Engineer: The binder covers a patch of helices and loops on an EVE domain-containing protein from Cyanophyceae, where charged side chains sit among hydrophobic ones. It is a nanobody, numbered sequentially along its chain.

The target sequence is: MNYWLFQANPNYYRLLDAIKELQEMPWLVTRYAKEIAVGDGVLVWMSGENAGVYAIAEVIEPPQILKEISDLDYWLDPNKFKKNRLHVKIRFIRKLIGQPLRRFELKYDRTLQNLLVIRAPNSTNFKVTPQEWERVYQLKG

The starting binder is: DVQLQESGGGLVQAGGSLRLSCAASGSILSLKSIGWWRQAPGKEREFVARIRNSGSTTLADSVKGRFTISIDSAENTLALQMNRLKPEDTAVYYCFAFSRKNYWGQGTQVTVSS

Predicted starting complex, target first:
Amino acid sequence: MNYWLFQANPNYYRLLDAIKELQEMPWLVTRYAKEIAVGDGVLVWMSGENAGVYAIAEVIEPPQILKEISDLDYWLDPNKFKKNRLHVKIRFIRKLIGQPLRRFELKYDRTLQNLLVIRAPNSTNFKVTPQEWERVYQLKG
Amino acid sequence: DVQLQESGGGLVQAGGSLRLSCAASGSILSLKSIGWWRQAPGKEREFVARIRNSGSTTLADSVKGRFTISIDSAENTLALQMNRLKPEDTAVYYCFAFSRKNYWGQGTQVTVSS
């Protein structure tokens, strides 16, 4: 079982509304398509000024080209959605909208300060260590 | 379920105007958003315009300044005013609504001749 972090930019996608209103959503896979598997854990990260972990999720369908896009309305400009790209489907386990793990707090956590999204925030998909996953569950699980 | 029916499509010369309408089976004001998508032959369906329940409007870059989207709440219809039409605007135009899920109309053909 692997652990991942998926990042969304709120300037392009209404992530907080999607987390609040949906149980499941598709997510673009730009890396690790051969490694991401059903049952893997996912930390849901919002970038920008209020960056942090806003949900805990699991992968429920493998990377694939989707026939129908259920979350089109959450895109600020739907033409930015890349329909012919690999996506996974995730299911939310914990919704942290009211009490997210904010980037400014995580920078001072001995385990979570090492998250790749904090050190090198240059991707949509990041690896998460088992220790980092466990730490998030200690704080919010 | 929301049923959507488009009308107002047709053939128009380049530079001309056309007004599309979309009637909804339920109150348009109860939807989270309503708008227009289009699909040219052999191409992917693309976003054109949207009004959210907040009143916020969004138009695709390719139609900004030429198209206007509006709701007539008294008639319970969505409209798309299309001005300065170009051949590349030729497509089937679909009414789209979102509440808890996506709803699509049947589409209306718009053909812009050069």

Analyst: All structures and binding effects here are computed rather than measured, and may be mistaken.

Engineer: Binder Arg52, in CDR2, forms a salt bridge with target Asp73, hydrogen-bonds to its backbone, and lies against the like-charged target Arg14. True or false: R52S makes a weaker binder.

Analyst: True, predicted binding becomes far weaker. No reliable pose emerges; serine is probably too short to replace those contacts.

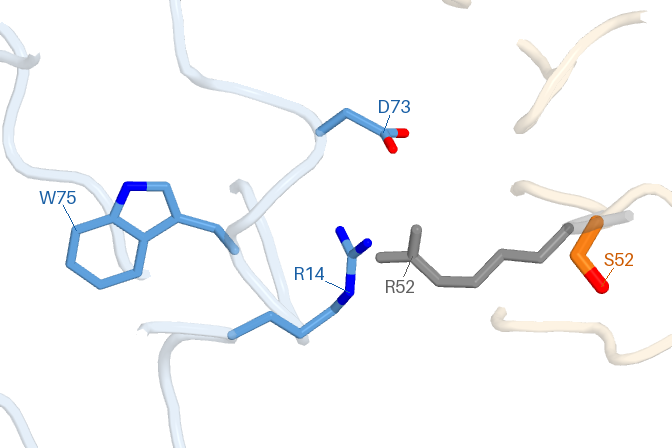
R52S overlaid on the earlier pose near target Arg14, Asp73 and Trp75, with the old side chain gray, the new one orange and target residues blue. Here and below, any dashes link polar atoms that lie close in one sampled model; the text goes by what most predictions agree on, which may be fewer bonds.

Engineer: Binder Phe98, in CDR3, rests against target Asp73 and Tyr74. Does F98T strengthen or weaken the complex?

Analyst: It greatly weakens the modelled complex, leaving the pose uncertain. Threonine likely cannot cover the surface the ring does.

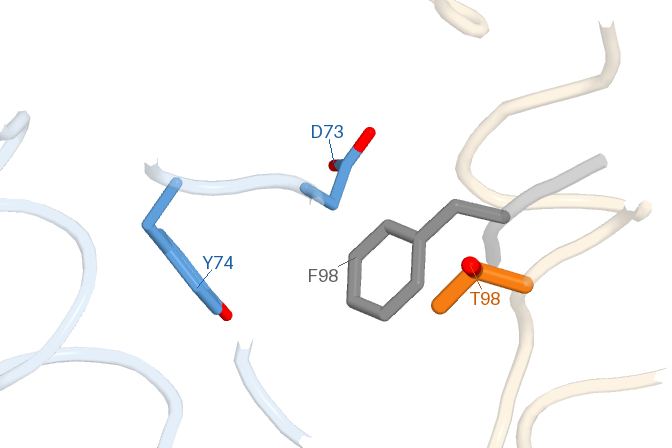
F98T beside target Asp73 and Tyr74.

Engineer: How would R52K, replacing the binder arginine that touches target Arg14 and Asp73, change the interaction?

Analyst: It would be expected to weaken it sharply, with no dependable pose. Positive charge alone apparently cannot replace arginine's flat, hydrogen-bonding tip.

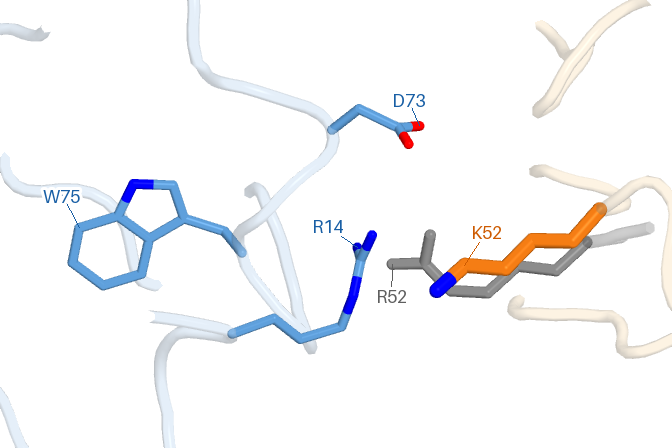
R52K near target Arg14, Asp73 and Trp75.

Engineer: True or false: F98Y, adding a hydroxyl to the ring against target Asp73 and Tyr74, weakens binding.

Analyst: False, predicted binding becomes stronger. Tyrosine keeps the packing and adds a hydrogen bond to target Tyr74, which may explain the gain. This variant becomes the working design.

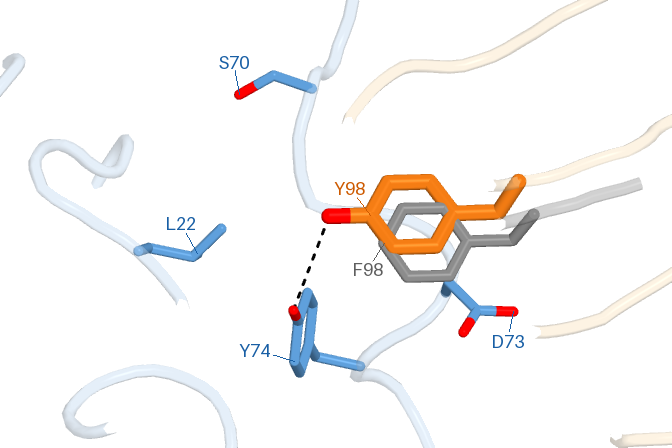
F98Y among target Leu22, Ser70, Asp73 and Tyr74.

Engineer: Binder Ser33 hydrogen-bonds to target Asp73, binder Tyr98 to target Tyr74, and binder Asn102 to the backbone of target Ile69. Do S33M, Y98W and N102H together strengthen or weaken the complex?

Analyst: They weaken it greatly in the prediction, and no clear pose remains. Larger side chains might disrupt those bonds, but no single substitution can be blamed.

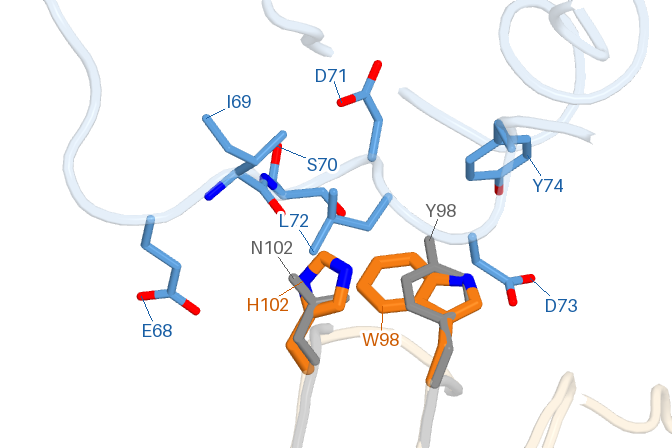
Y98W and N102H overlaid on the earlier pose near target Ile69, Asp73 and Tyr74.

Engineer: How would R52W, putting a large ring where arginine meets target Arg14 and Asp73, change the interaction?

Analyst: It would weaken predicted binding severely. The pose is uncertain, perhaps because nothing makes up for the lost salt bridge.

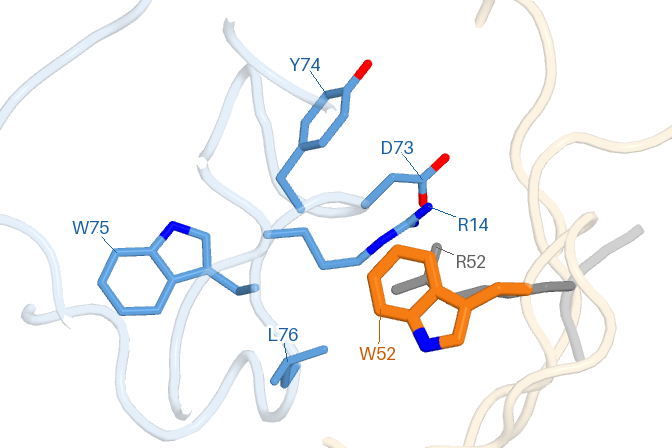
R52W near target Arg14, Asp73 and Tyr74.

Engineer: Binder Arg50, in CDR2, hydrogen-bonds to the backbone of target Trp75 and Leu76. True or false: R50K weakens binding.

Analyst: True, computed binding becomes weaker. Lysine turns to the side chain and backbone of target Asp73, while binder Arg52 loses its bonds there. It seems to displace a neighbor while abandoning arginine's own contacts.

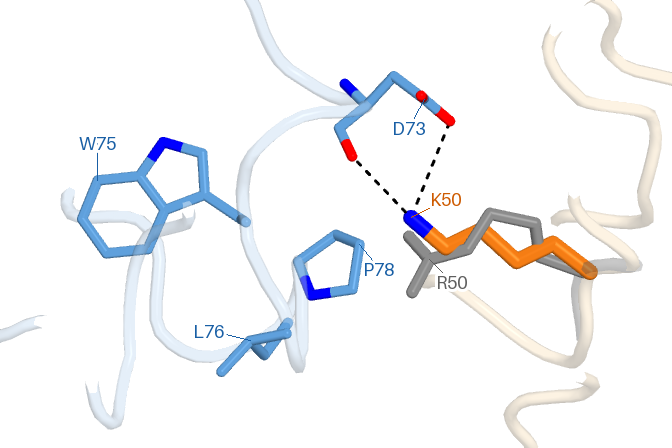
R50K near target Asp73, Trp75, Leu76 and Pro78.

Engineer: S33A, R50S and R52Y replace side chains bonded to target Asp73, Trp75 and Leu76. Do they strengthen or weaken the complex?

Analyst: They are predicted to weaken it greatly, with no trustworthy pose. Losing those polar contacts together is a plausible cause, though the effects cannot be separated.

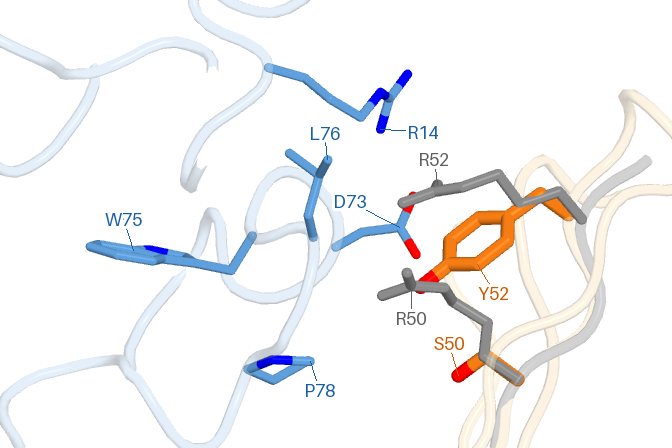
R52Y and R50S overlaid on the earlier pose near target Arg14, Asp73, Trp75 and Leu76.

Engineer: R50L and R52S remove the same arginines, while F96Y alters a binder residue that only grazes target Leu72. How would they change the interaction?

Analyst: They would weaken the modelled interaction sharply, leaving the placement unclear. R52S alone does similar damage, so this says little about F96Y.

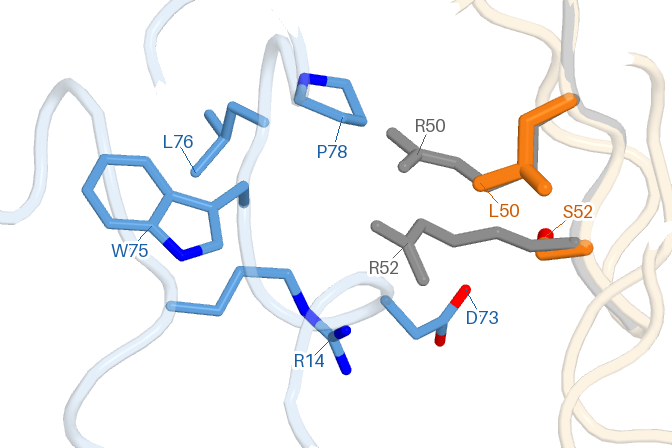
R50L and R52S overlaid on the earlier pose near target Arg14, Asp73, Trp75 and Leu76.

Engineer: Binder Asn102, in CDR3, bonds to the backbone of target Ile69. True or false: N102R weakens binding.

Analyst: True, predicted binding becomes far weaker. With no reliable pose, the contacts cannot explain why. The working design still carries only F98Y.

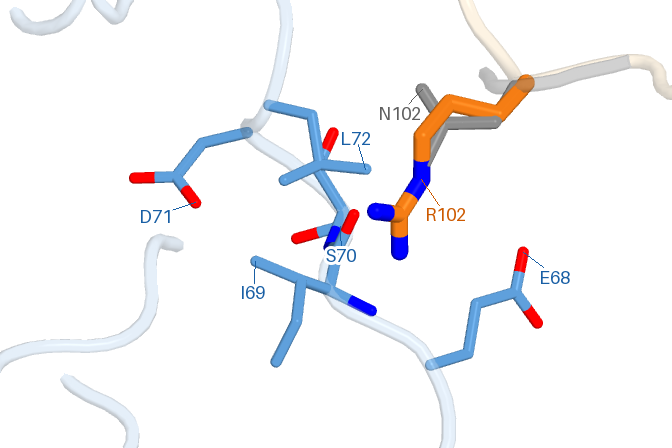
N102R overlaid on the earlier pose near target Ile69, Ser70 and Leu72.

Engineer: R52W and N102R replace the binder's links to target Asp73 and Ile69, and T58N changes a CDR2 residue that just brushes target Leu76. Together, do they strengthen or weaken the complex?

Analyst: They strengthen the predicted complex, and all three enter the working design. Binder Trp52 lies against target Arg14 and Tyr74, binder Asn58 meets target Leu76, and binder Arg102 forms a salt bridge with target Asp73. Binder Lys32 gains one with target Asp17, although it also nears target Arg14. Binder Ser33, Trp37 and Glu44 lose contacts with target Asp73, Leu72 and Asn84, respectively.

R52W and N102R each fare badly alone. Possibly Arg102 takes over the aspartate once Arg52 vacates it, freeing position 52 for packing. T58N never appears alone, so its share is unknown.

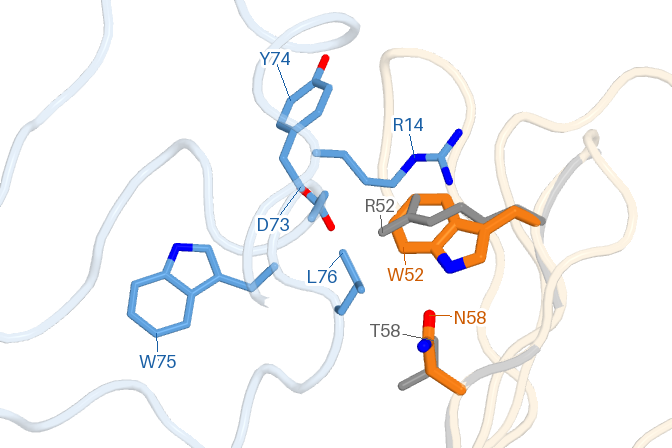
R52W and T58N near target Arg14, Tyr74 and Leu76, with the old binder overlaid on the new pose.

Engineer: Binder Arg102 now lies against target Asp73 and pairs with its charge. How would R102F change the interaction?

Analyst: It would be expected to weaken it greatly. Phenylalanine still touches the aspartate but offers no charge. Binder Ser33 and Arg50 gain bonds to that aspartate, apparently without compensating, and packing on target Asp17 and Pro78 is reduced.

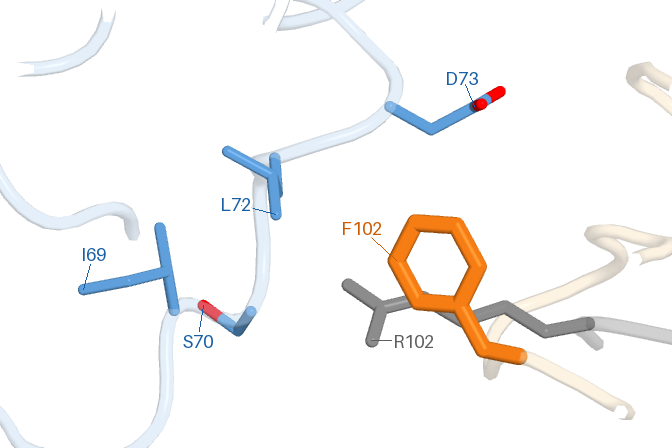
R102F near target Ile69, Ser70, Leu72 and Asp73.

Engineer: Binder Lys32, in CDR1, pairs with target Asp17 and Glu21, while binder Tyr98 and Arg102 contact target Asp73. True or false: K32V, Y98K and R102Y together weaken binding.

Analyst: True, modelled binding becomes far weaker. Binder Val32 makes no lasting contact, though binder Lys98 forms a salt bridge with target Asp73 and binder Tyr102 hydrogen-bonds to it. The lost charge pairs and aromatic packing probably outweigh these gains, but no one substitution is isolated.

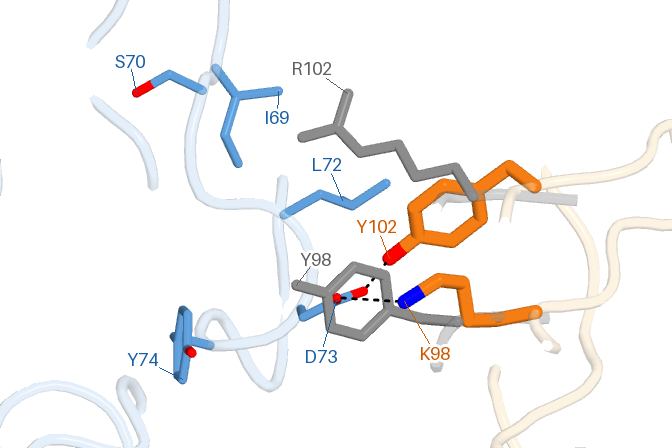
R102Y and Y98K near target Leu72, Asp73 and Tyr74.

Engineer: Binder Ser54, in CDR2, hardly reaches target Arg14. Does S54D strengthen or weaken the complex?

Analyst: It strengthens the computed complex and joins the working design. Aspartate forms a salt bridge with target Arg14, likely turning a marginal contact into a useful attraction.

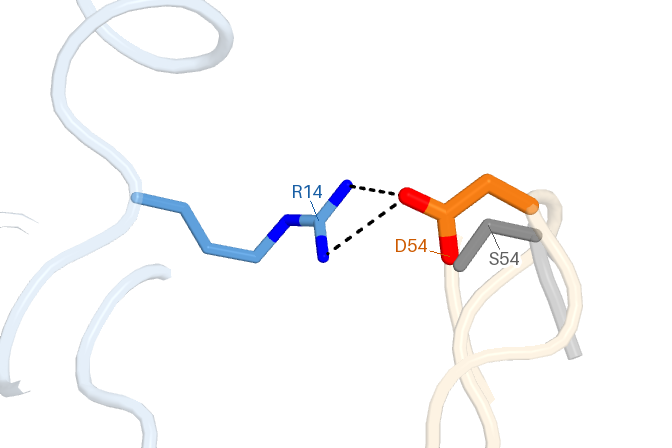
S54D beside target Arg14.

Engineer: Binder Lys32 pairs with target Asp17 and Glu21 but sits near the positive target Arg14. How would K32L change the interaction?

Analyst: It likely wouldn't change predicted binding much, so lysine stays. Leucine nestles against target Asp17 and Tyr74, and binder Trp52, Tyr98 and Arg100 gain contacts. These, with less repulsion, may offset the lost salt bridges.

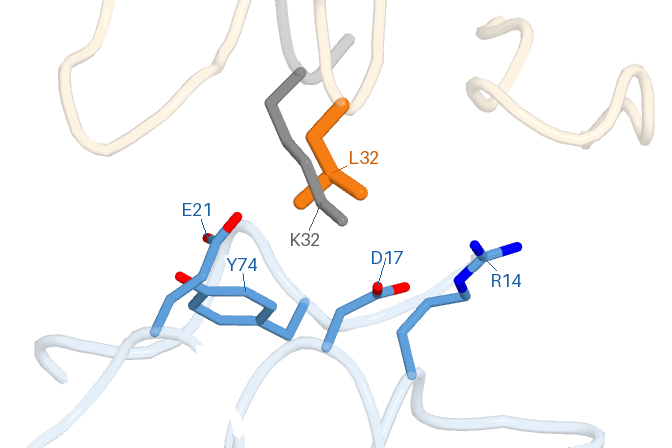
K32L among target Arg14, Asp17, Glu21 and Tyr74.

Engineer: Which design is best overall?

Analyst: The one carrying R52W, S54D, T58N, F98Y and N102R. It is predicted to bind far better than the start, and its interface is modelled with confidence.

Its sequence is: DVQLQESGGGLVQAGGSLRLSCAASGSILSLKSIGWWRQAPGKEREFVARIWNDGSTNLADSVKGRFTISIDSAENTLALQMNRLKPEDTAVYYCFAYSRKRYWGQGTQVTVSS

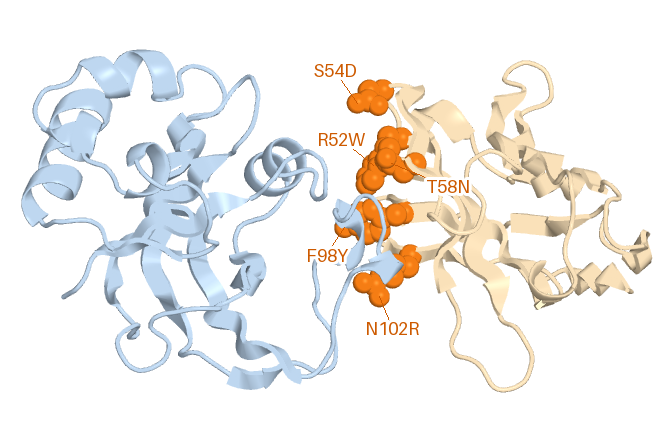
The final complex, with the target pale blue, the binder pale orange and side chains that differ from the start as orange spheres.

Engineer: What does this target want from a binder?

Analyst: The predictions favor an arginine paired with target Asp73, from binder position 52 or, better, from 102 when Trp52 and Asn58 accompany it. They also favor tyrosine at 98 against target Asp73 and Tyr74, arginine at 50 for the target's backbone, and aspartate at 54 facing target Arg14. Position 32 accepts lysine or leucine. Binder framework residues Trp37 and Phe47 cover target Pro78, though no variant tests them.

The predictions argue against shrinking the ring at 98, treating lysine as a stand-in for arginine at 50 or 52, and removing the arginine at target Asp73 without a well-placed replacement.